Student: The target is the bacterial toxin YoeB: MNPNNTLSLKFDDNAWEDYLFWQKTDKQTLKRINELIKNARRTPFEGIGKPEPLKGELAGFWSRRIDREHRLVYTVEDDTLVLAACRYHYQ

The starting binder is: SYEEELAEELRELIAREIREAIEEYRGKNPRAARVLEEVYEYVERAEKLPPELRREMSEVAEDDDELIWIQDYVKAFLGGASIPVMESLIDILQ

Computed backbone of the complex, before any changes:
């Protein structure tokens, strides 16, 4: 775990492709995503973006709101925040 | 106390974000600016938004990303942020 009880960060392949999409097309949305990630690394289950646990096939994952259409989807494994997606809205 | 100091610092940062949005929206979306002025007063008092104001904020934010993001910070703060949440948000907004 990084200093100040901050989780390490890992991008799954899909989340990295989503992140690169935002980096290329919408810097303001990327800034929002970075804020959500920074908060989630410190407090994965509370904070900004209405963090909610997902159910069903995505049980064990959490979701935070990027905007009306898009969600940050992640889980915690050991001391790592693992990002699964940061584009589109599942469910 | 430390918790009170964090709460005051976070309140000031969120209030700053709202003041800047009020000025931006005054010509762009006057209804949003007036709703933000009301939200600002509740943030100044560190009091939860009444249901009607929450609805108005959601209405003006419906397709406006910046207003959605302001709404999220306001909700996190007024909803009773824990010390680690407040520390994180201060670091983000500094």
């Amino acid at each position: 775990m990084n200093p100040n009880n901050t989780l390490s960060l890992k991008f799954d392949d899909n989340a990295w492709e989503d992140y690169l999409f935002w980096q290329k097309t919408d810097k303001q949305t990327l800034k929002r995503i970075n804020e959500l990630i920074k908060n989630a690394r410190r407090t994965p289950f509370e904070g900004i973006g209405k963090p909610e646990p997902l159910k069903g096939e995505l049980a064990g994952f959490w979701s935070r709101r990027i905007d009306r259409e898009h969600r940050l989807v992640y889980t915690v494994e050991d001391d790592t925040l693992v990002l699964a997606a940061c584009r589109y809205h599942y469910q | 106390s430390y918790e009170e100091e964090l709460a005051e610092e976070l309140r000031e940062l969120i209030a700053r974000e709202i003041r800047e949005a009020i000025e931006e929206y005054r010509g762009k979306n006057p209804r949003a600016a007036r709703v933000l002025e009301e939200v600002y007063e509740y943030v100044e008092r560190a009091e939860k938004l009444p249901p009607e104001l929450r609805r108005e904020m959601s209405e003006v934010a419906e397709d406006d990303d910046e207003l959605i993001w302001i709404q999220d910070y306001v909700k996190a703060f007024l909803g009773g942020a824990s010390i680690p949440v407040m520390e994180s948000l201060i670091d983000i907004l500094q």

Every structure and outcome here is predicted, and none comes from measurement.

If the binder carries p.Val85Leu + p.Ile92Tyr, is it predicted to hold the target more firmly?

Tutor: No, it is predicted to hold far less firmly. In the binder's helix 5, Val85 rests against the target's Thr43, Glu46 and Gly47, and Ile92 against the target's Glu35, Lys38 and Asn39. The variant has no reliable placement. Larger side chains may crowd these sites, though neither mutation can be blamed alone. The start remains the reference, meaning the best design so far, on which each trial builds.

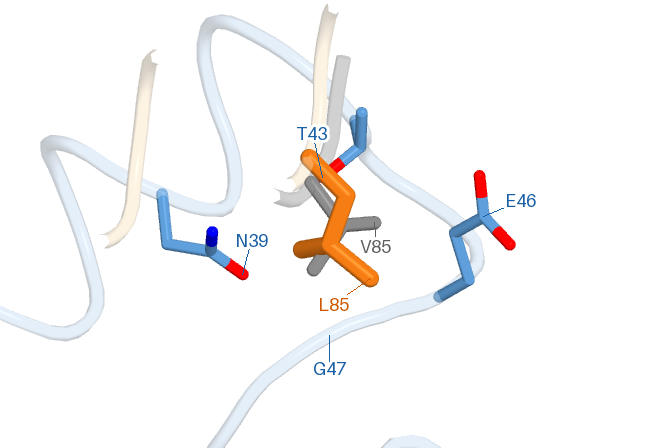
The binder's p.Val85Leu is shown near target Thr43, Glu46 and Gly47, with the old side chain gray, the new one orange and target residues blue. Each close-up shows one of several predicted models, with close polar atoms joined by dashes; the description keeps to bonds found in a majority of the models.

Student: Is p.Ser58Glu worth synthesizing for tighter binding?

Tutor: Likely yes, since predicted binding improves. Neither serine nor glutamate at this helix 3 position touches the target consistently in this comparison, so the contacts leave the gain unexplained. This variant becomes the reference.

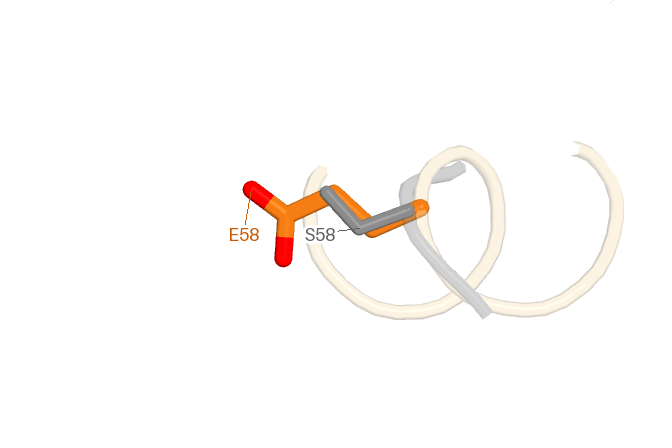
The binder's p.Ser58Glu is shown, with no target residue near enough to draw.

Student: Is p.Lys75Glu + p.Ala76Glu an upgrade or a downgrade?

Tutor: A large predicted upgrade. In the binder's helix 4, Lys75 puts a positive charge beside target Lys50, whereas Glu75 forms a salt bridge with it. Binder Ala76 only grazes target Ile48, while the longer Glu76 lies against both Gly47 and Ile48. Binder Leu89 also gains contact with target Asn39. Better charge pairing and fuller packing may both contribute, and both mutations carry forward.

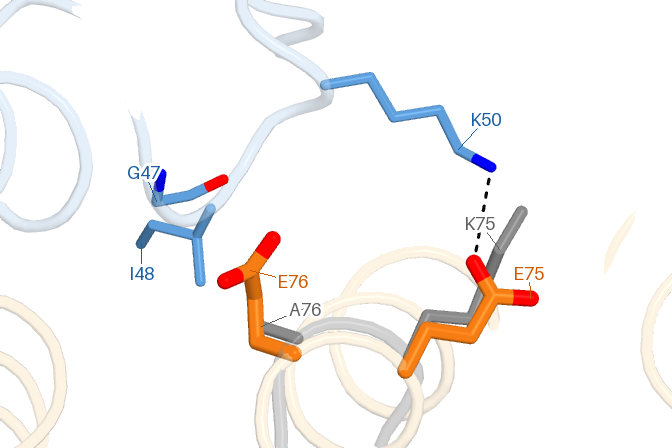
The binder's p.Lys75Glu + p.Ala76Glu is shown with target Gly47, Ile48 and Lys50.

Student: Is p.Leu89Val + p.Asp91Tyr tolerated without loss of affinity?

Tutor: No, predicted affinity drops sharply. In helix 5, binder Leu89 nestles against target Asn39 and Ile48, and binder Asp91 pairs with target Lys38. The variant finds no dependable binding arrangement. Valine shortens the hydrophobic reach and tyrosine removes the negative charge, and either could be responsible.

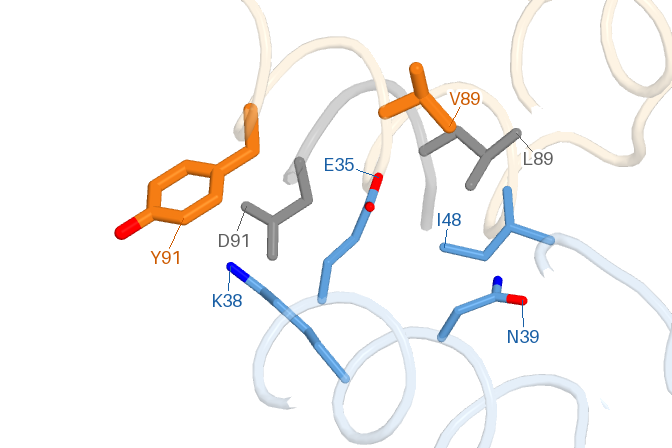
The binder's p.Leu89Val + p.Asp91Tyr is shown with target Lys38, Asn39 and Ile48.

Student: Were the binder to carry p.Ile92Val, how would it fare?

Tutor: Likely much worse than the reference. Valine still meets target Glu35 and Lys38 but no longer reaches Asn39, and binder Leu89 loses that same partner. Removing a single carbon seems to loosen the fit along this target helix.

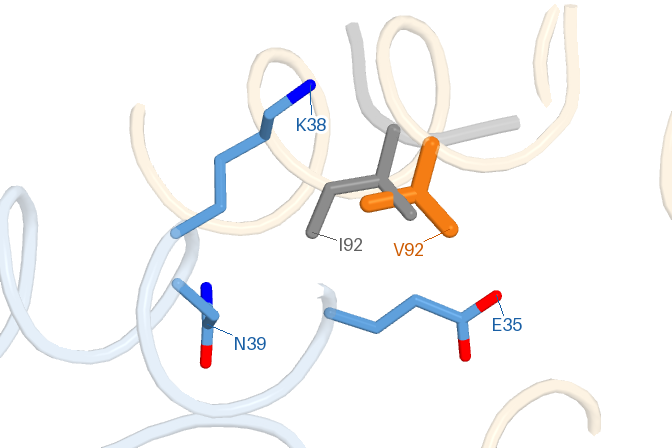
The binder's p.Ile92Val is shown with target Glu35, Lys38 and Asn39.

Student: Would p.Trp69Gln + p.Pro84Asp give a firmer hold?

Tutor: No, the modelled hold is far weaker. The binder's Trp69, in helix 4, lies against target Gln28 and Arg32 and hydrogen-bonds to the backbone of target Ile66. Glutamine merely brushes Arg32 and Ile66. In helix 5, Asp84 trades proline's contact with target Thr43 for a salt bridge to Arg42, and binder Asp91 loses its packing against target Lys38. The new bridge apparently cannot offset the losses.

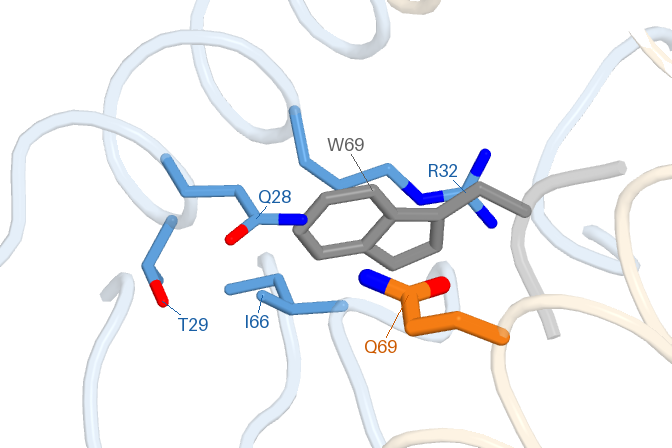
The binder's p.Trp69Gln is shown with target Gln28, Arg32 and Ile66.

Student: Is p.Glu75Arg worth making for tighter binding?

Tutor: No, it is expected to bind much worse. The salt bridge to target Lys50 gives way to two neighbouring positive charges. As a lone mutation, it supports the inference that charge at binder position 75 matters in its own right.

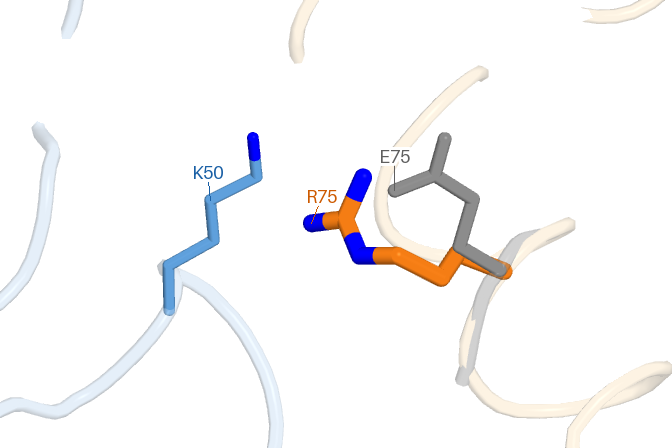
The binder's p.Glu75Arg is shown with target Lys50.

Student: Does p.Glu66Leu + p.Asp72Gln count as an upgrade or a downgrade?

Tutor: A steep predicted downgrade. In helix 4, binder Glu66 hardly reaches target Gln28, but binder Asp72 forms a salt bridge with target Arg32, sits against Ile48 and hydrogen-bonds to the backbone of Gly49. The variant cannot be placed with confidence. Losing the aspartate seems the likelier cause, although the mutations are not separated.

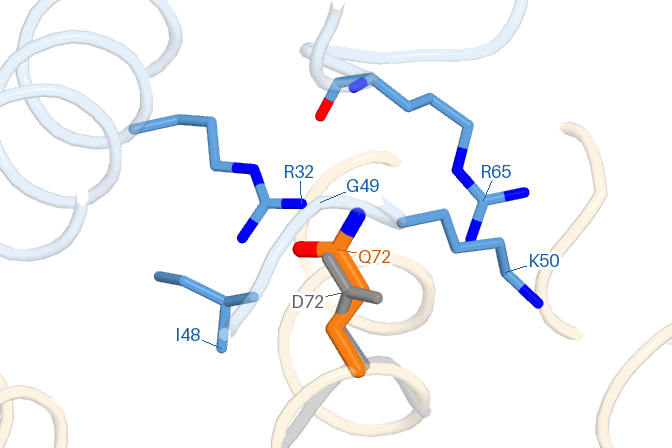
The binder's p.Asp72Gln is laid onto the earlier design's pose, near target Arg32, Ile48 and Gly49.

Student: Can the binder tolerate p.Ala46Gly + p.Asp65Ile without losing affinity?

Tutor: No, computed affinity falls. In helix 4, binder Asp65 sits against the similarly charged target Asp67, while isoleucine instead meets target Gln28, Thr29 and Arg32. Binder Trp69 gains target Glu35 but loses Gln28 and its hydrogen bond to Ile66, and binder Leu89 loses target Asn39. That rearrangement may be costly. So may a more flexible binder loop at position 46, where neither residue steadily contacts the target.

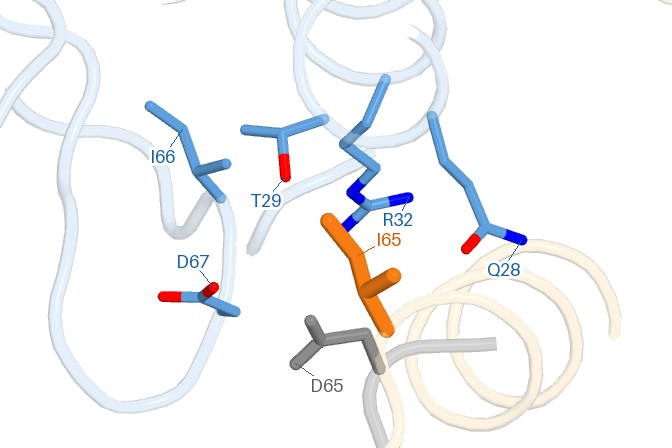
The binder's p.Asp65Ile is shown with target Gln28, Thr29, Arg32 and Asp67.

Student: How would p.Tyr73Glu compare with the reference?

Tutor: Likely far worse. The binder's Tyr73, in helix 4, hydrogen-bonds to target Glu35 and leans on Ile48. With glutamate, no trustworthy complex emerges, plausibly because the ring's packing is gone and an acid would face another acid.

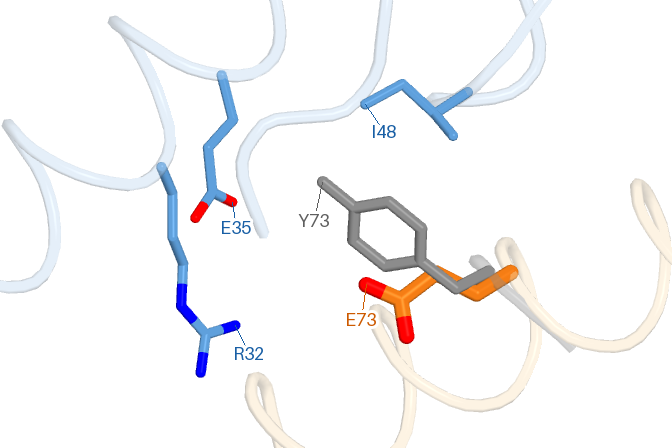
The binder's p.Tyr73Glu is shown with target Arg32, Glu35 and Ile48.

Student: With p.Asp65Gln, would the binder grip more firmly?

Tutor: No, its predicted grip is much weaker. Glutamine keeps touching target Asp67 and replaces the like-charge pairing with a hydrogen bond, which looks favorable. Binder Leu89 does lose target Asn39, but the contacts do not readily explain so large a drop.

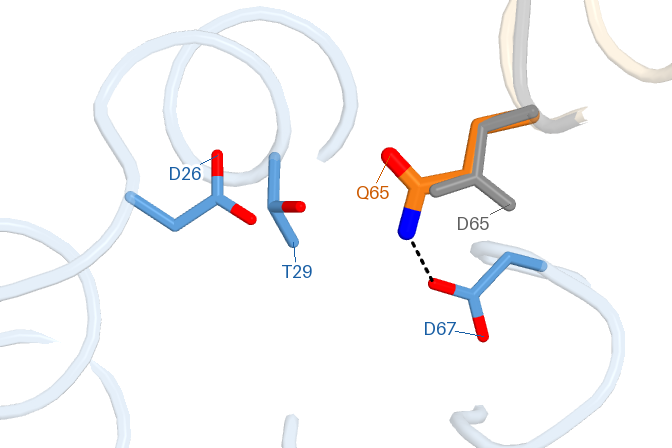
The binder's p.Asp65Gln is shown with target Asp26, Thr29 and Asp67.

Student: Does p.Trp69Asp + p.Glu76Ser merit synthesis?

Tutor: No, predicted binding is far poorer. The variant has no reliable placement. Both replacements are small, so they probably cannot cover target Gln28 and Arg32 as binder Trp69 does, or target Gly47 and Ile48 as binder Glu76 does. Their separate costs are unknown.

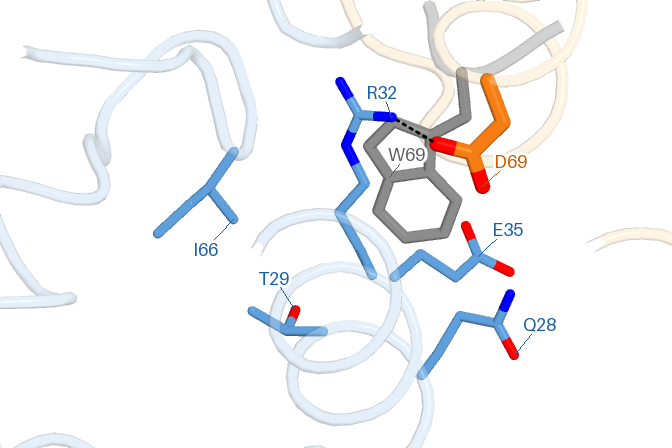
The binder's p.Trp69Asp is shown with target Gln28, Arg32, Glu35 and Ile66.

Student: Is p.Leu89Ser a step up or down?

Tutor: A long step down in the predictions. No convincing bound arrangement remains. A small polar serine presumably cannot replace leucine's packing against target Asn39 and the hydrophobic Ile48, which also fits the earlier variant containing valine here.

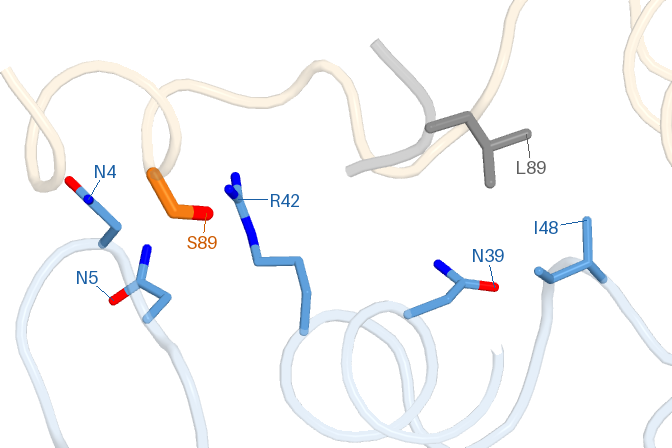
The binder's p.Leu89Ser is laid onto the earlier design's pose, near target Asn39, Arg42 and Ile48.

Student: Is p.Asp65Val + p.Trp69Arg tolerated without loss of affinity?

Tutor: Yes, and predicted affinity even improves. Binder Val65 removes the negative charge beside target Asp67 and fits against it along with Gln28, Thr29 and Arg32. Binder Arg69 gives up tryptophan's contacts for a salt bridge to target Glu35, despite the nearby positive Lys31, and binder Tyr73 now presses on Glu35 too.

There are losses: binder Glu75 no longer bridges to target Lys50, and binder Pro84 and Asp91 stop packing against target Thr43 and Lys38, respectively. The mutations may suit each other, since the earlier Ile65 variant disturbs Trp69, but neither earns the credit alone. Both enter the reference.

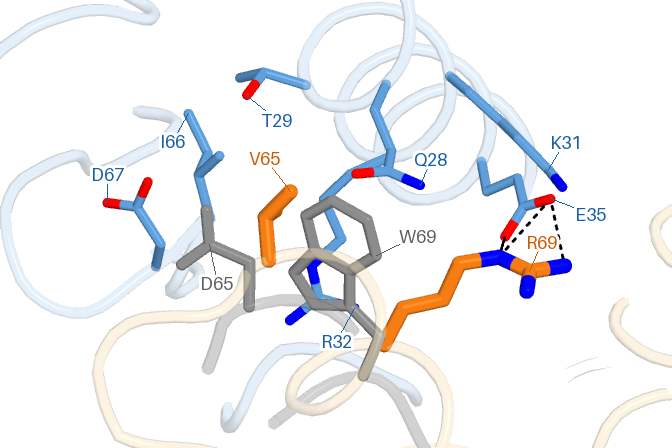
The binder's p.Asp65Val + p.Trp69Arg is shown with target Gln28, Thr29, Lys31, Arg32, Glu35 and Asp67.

Student: Were this reference to carry p.Ser88Trp, how would it fare?

Tutor: Likely much worse. In helix 5, binder Ser88 hydrogen-bonds to target Asn39 and touches Arg42. Tryptophan spreads across target Glu35, Lys38, Asn39, Arg42 and Ile48, and binder Asp91 gains a bridge to Arg42. Yet the hydrogen bond disappears, and binder Val65 loses target Thr29, Arg32 and Asp67. The bulky ring may lever helix 4 away from its site.

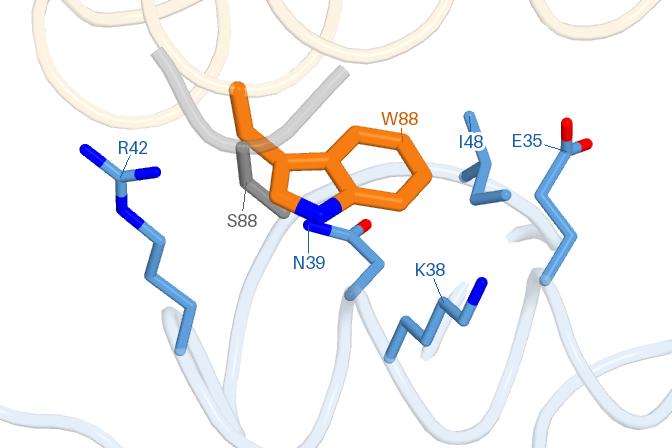
The binder's p.Ser88Trp is shown with target Glu35, Lys38, Asn39, Arg42 and Ile48.

Student: Would p.Asp72Tyr + p.Glu75Tyr strengthen the hold?

Tutor: No, the computed hold weakens greatly. The variant cannot be positioned reliably. Binder Glu75 now only skims target Lys50, so the stronger suspicion falls on replacing binder Asp72, whose short acidic side chain links target Arg32 and the Gly49 backbone. The pair does not prove that.

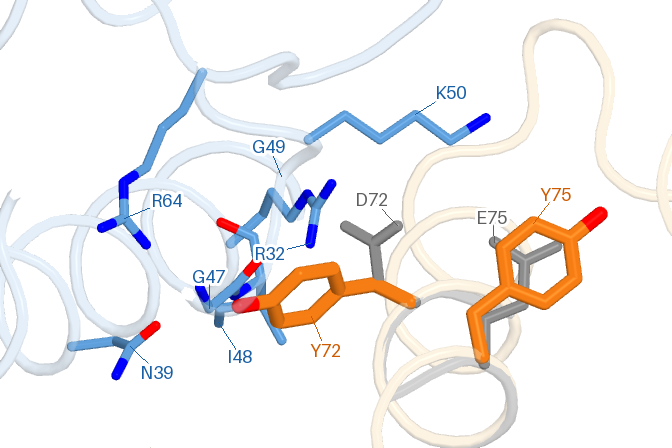
The binder's p.Asp72Tyr + p.Glu75Tyr is laid onto the earlier design's pose, near target Arg32, Ile48, Gly49 and Lys50.

Student: Is p.Tyr73Arg + p.Ile83Trp worth synthesizing?

Tutor: No, it is predicted to bind worse. Binder Arg73 forms a salt bridge with target Glu35 but lacks tyrosine's packing against Glu35 and Ile48. In helix 5, Trp83 just grazes target Arg42, where isoleucine has no steady contact. Binder Arg69 gains target Lys31 and Arg32, but binder Val65 loses target Thr29, and binder Leu89 and Ile92 both lose target Asn39. The lost packing may outweigh the added charge pair.

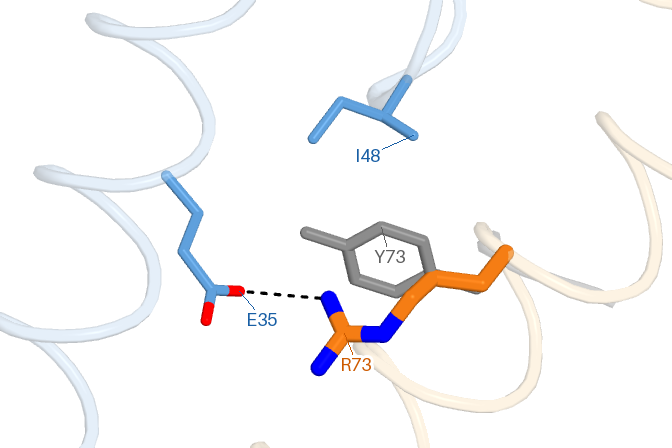
The binder's p.Tyr73Arg is shown with target Glu35 and Ile48.

Student: Is p.Glu87Tyr + p.Ile92Asn an upgrade or a downgrade?

Tutor: Neither; it is a predicted sideways move. In helix 5, Tyr87 lies against target Arg42, which glutamate scarcely reaches. Binder Asn92 gives up target Lys38 and Asn39 but keeps Glu35 and hydrogen-bonds to its backbone. Binder Ser88 adds packing against target Asn39, and binder Asp91 bridges to target Lys38. Gains and losses seem to cancel, and the reference stays.

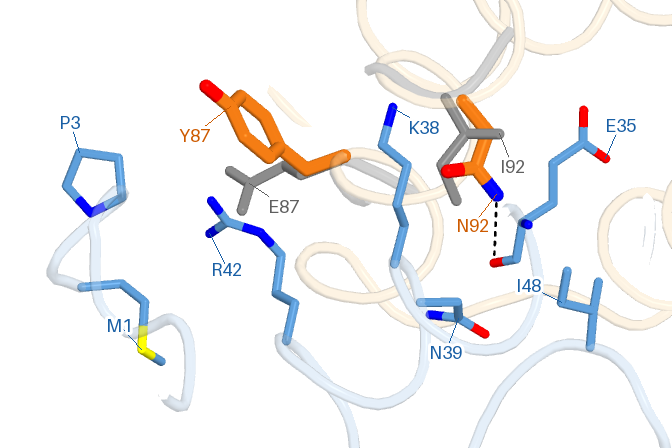
The binder's p.Glu87Tyr + p.Ile92Asn is shown with target Glu35, Lys38, Asn39 and Arg42.

Student: Is affinity preserved with p.Arg69Trp + p.Glu76Ala?

Tutor: No, modelled affinity falls steeply. Binder Trp69 lies against target Lys31, Arg32 and Glu35, with a hydrogen bond to Glu35 replacing the salt bridge. Binder Ala76 loses target Gly47 and only brushes Ile48. Binder Asp72 and Pro84 gain packing against target Arg32 and Thr43, respectively, but binder Val65 loses target Thr29 and Asp67, and binder Tyr73 stops pressing on target Glu35. Either reversion could contribute.

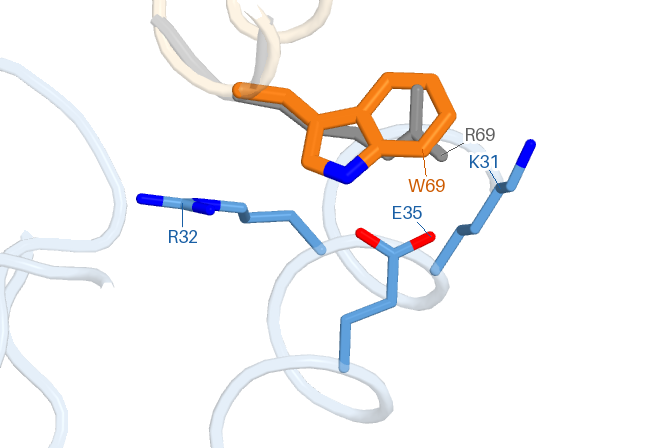
The binder's p.Arg69Trp is shown with target Lys31, Arg32 and Glu35.

Student: Which design ranks best overall?

Tutor: The one carrying p.Ser58Glu + p.Asp65Val + p.Trp69Arg + p.Lys75Glu + p.Ala76Glu: SYEEELAEELRELIAREIREAIEEYRGKNPRAARVLEEVYEYVERAEKLPPELRREMEEVAEDDVELIRIQDYVEEFLGGASIPVMESLIDILQ

Its predicted binding is far better than the start's, and its interface is modelled with confidence. In this complex, binder Glu58 does form a salt bridge with target Arg65, a possible reason for its benefit.

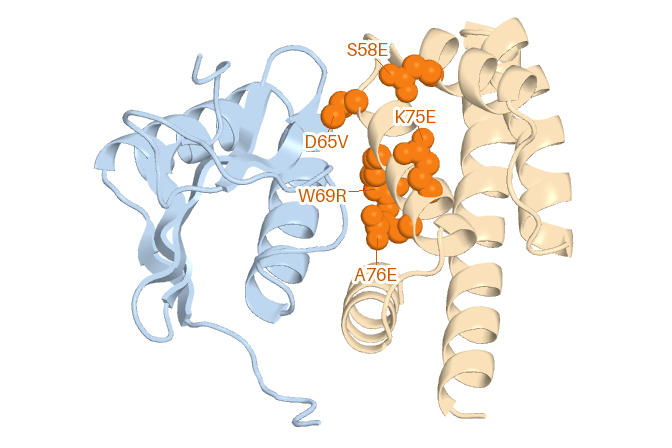
The whole final complex is shown, target pale blue and binder pale orange, with side chains that differ from the start as orange spheres.

Student: What does this target want from a binder?

Tutor: The predictions favor an interface carried by binder helices 4 and 5. On helix 4, they favor acidic Asp72 for target Arg32 and the Gly49 backbone, aromatic Tyr73 for target Glu35 and Ile48, and the reach of Glu76 for target Gly47 and Ile48. Compact, nonpolar Val65 does well together with Arg69, which pairs with target Glu35. Binder Glu58, Asp63 and Glu75 offer negative charge toward target Arg65, Arg68 and Lys50, respectively.

On helix 5, they favor Val85 against the target loop, small Ser88 hydrogen-bonding to target Asn39, and hydrophobic Leu89 against target Ile48. Binder position 92 prefers isoleucine to valine, though asparagine keeps level when paired with Tyr87.

They disfavor positive charge at binder position 75, a bulky ring at 88, a small polar residue at 89 and an acid at 73, and every variant replacing Asp72 ranks far lower. Added contacts at one position are no assurance of a predicted gain when the fit loosens elsewhere.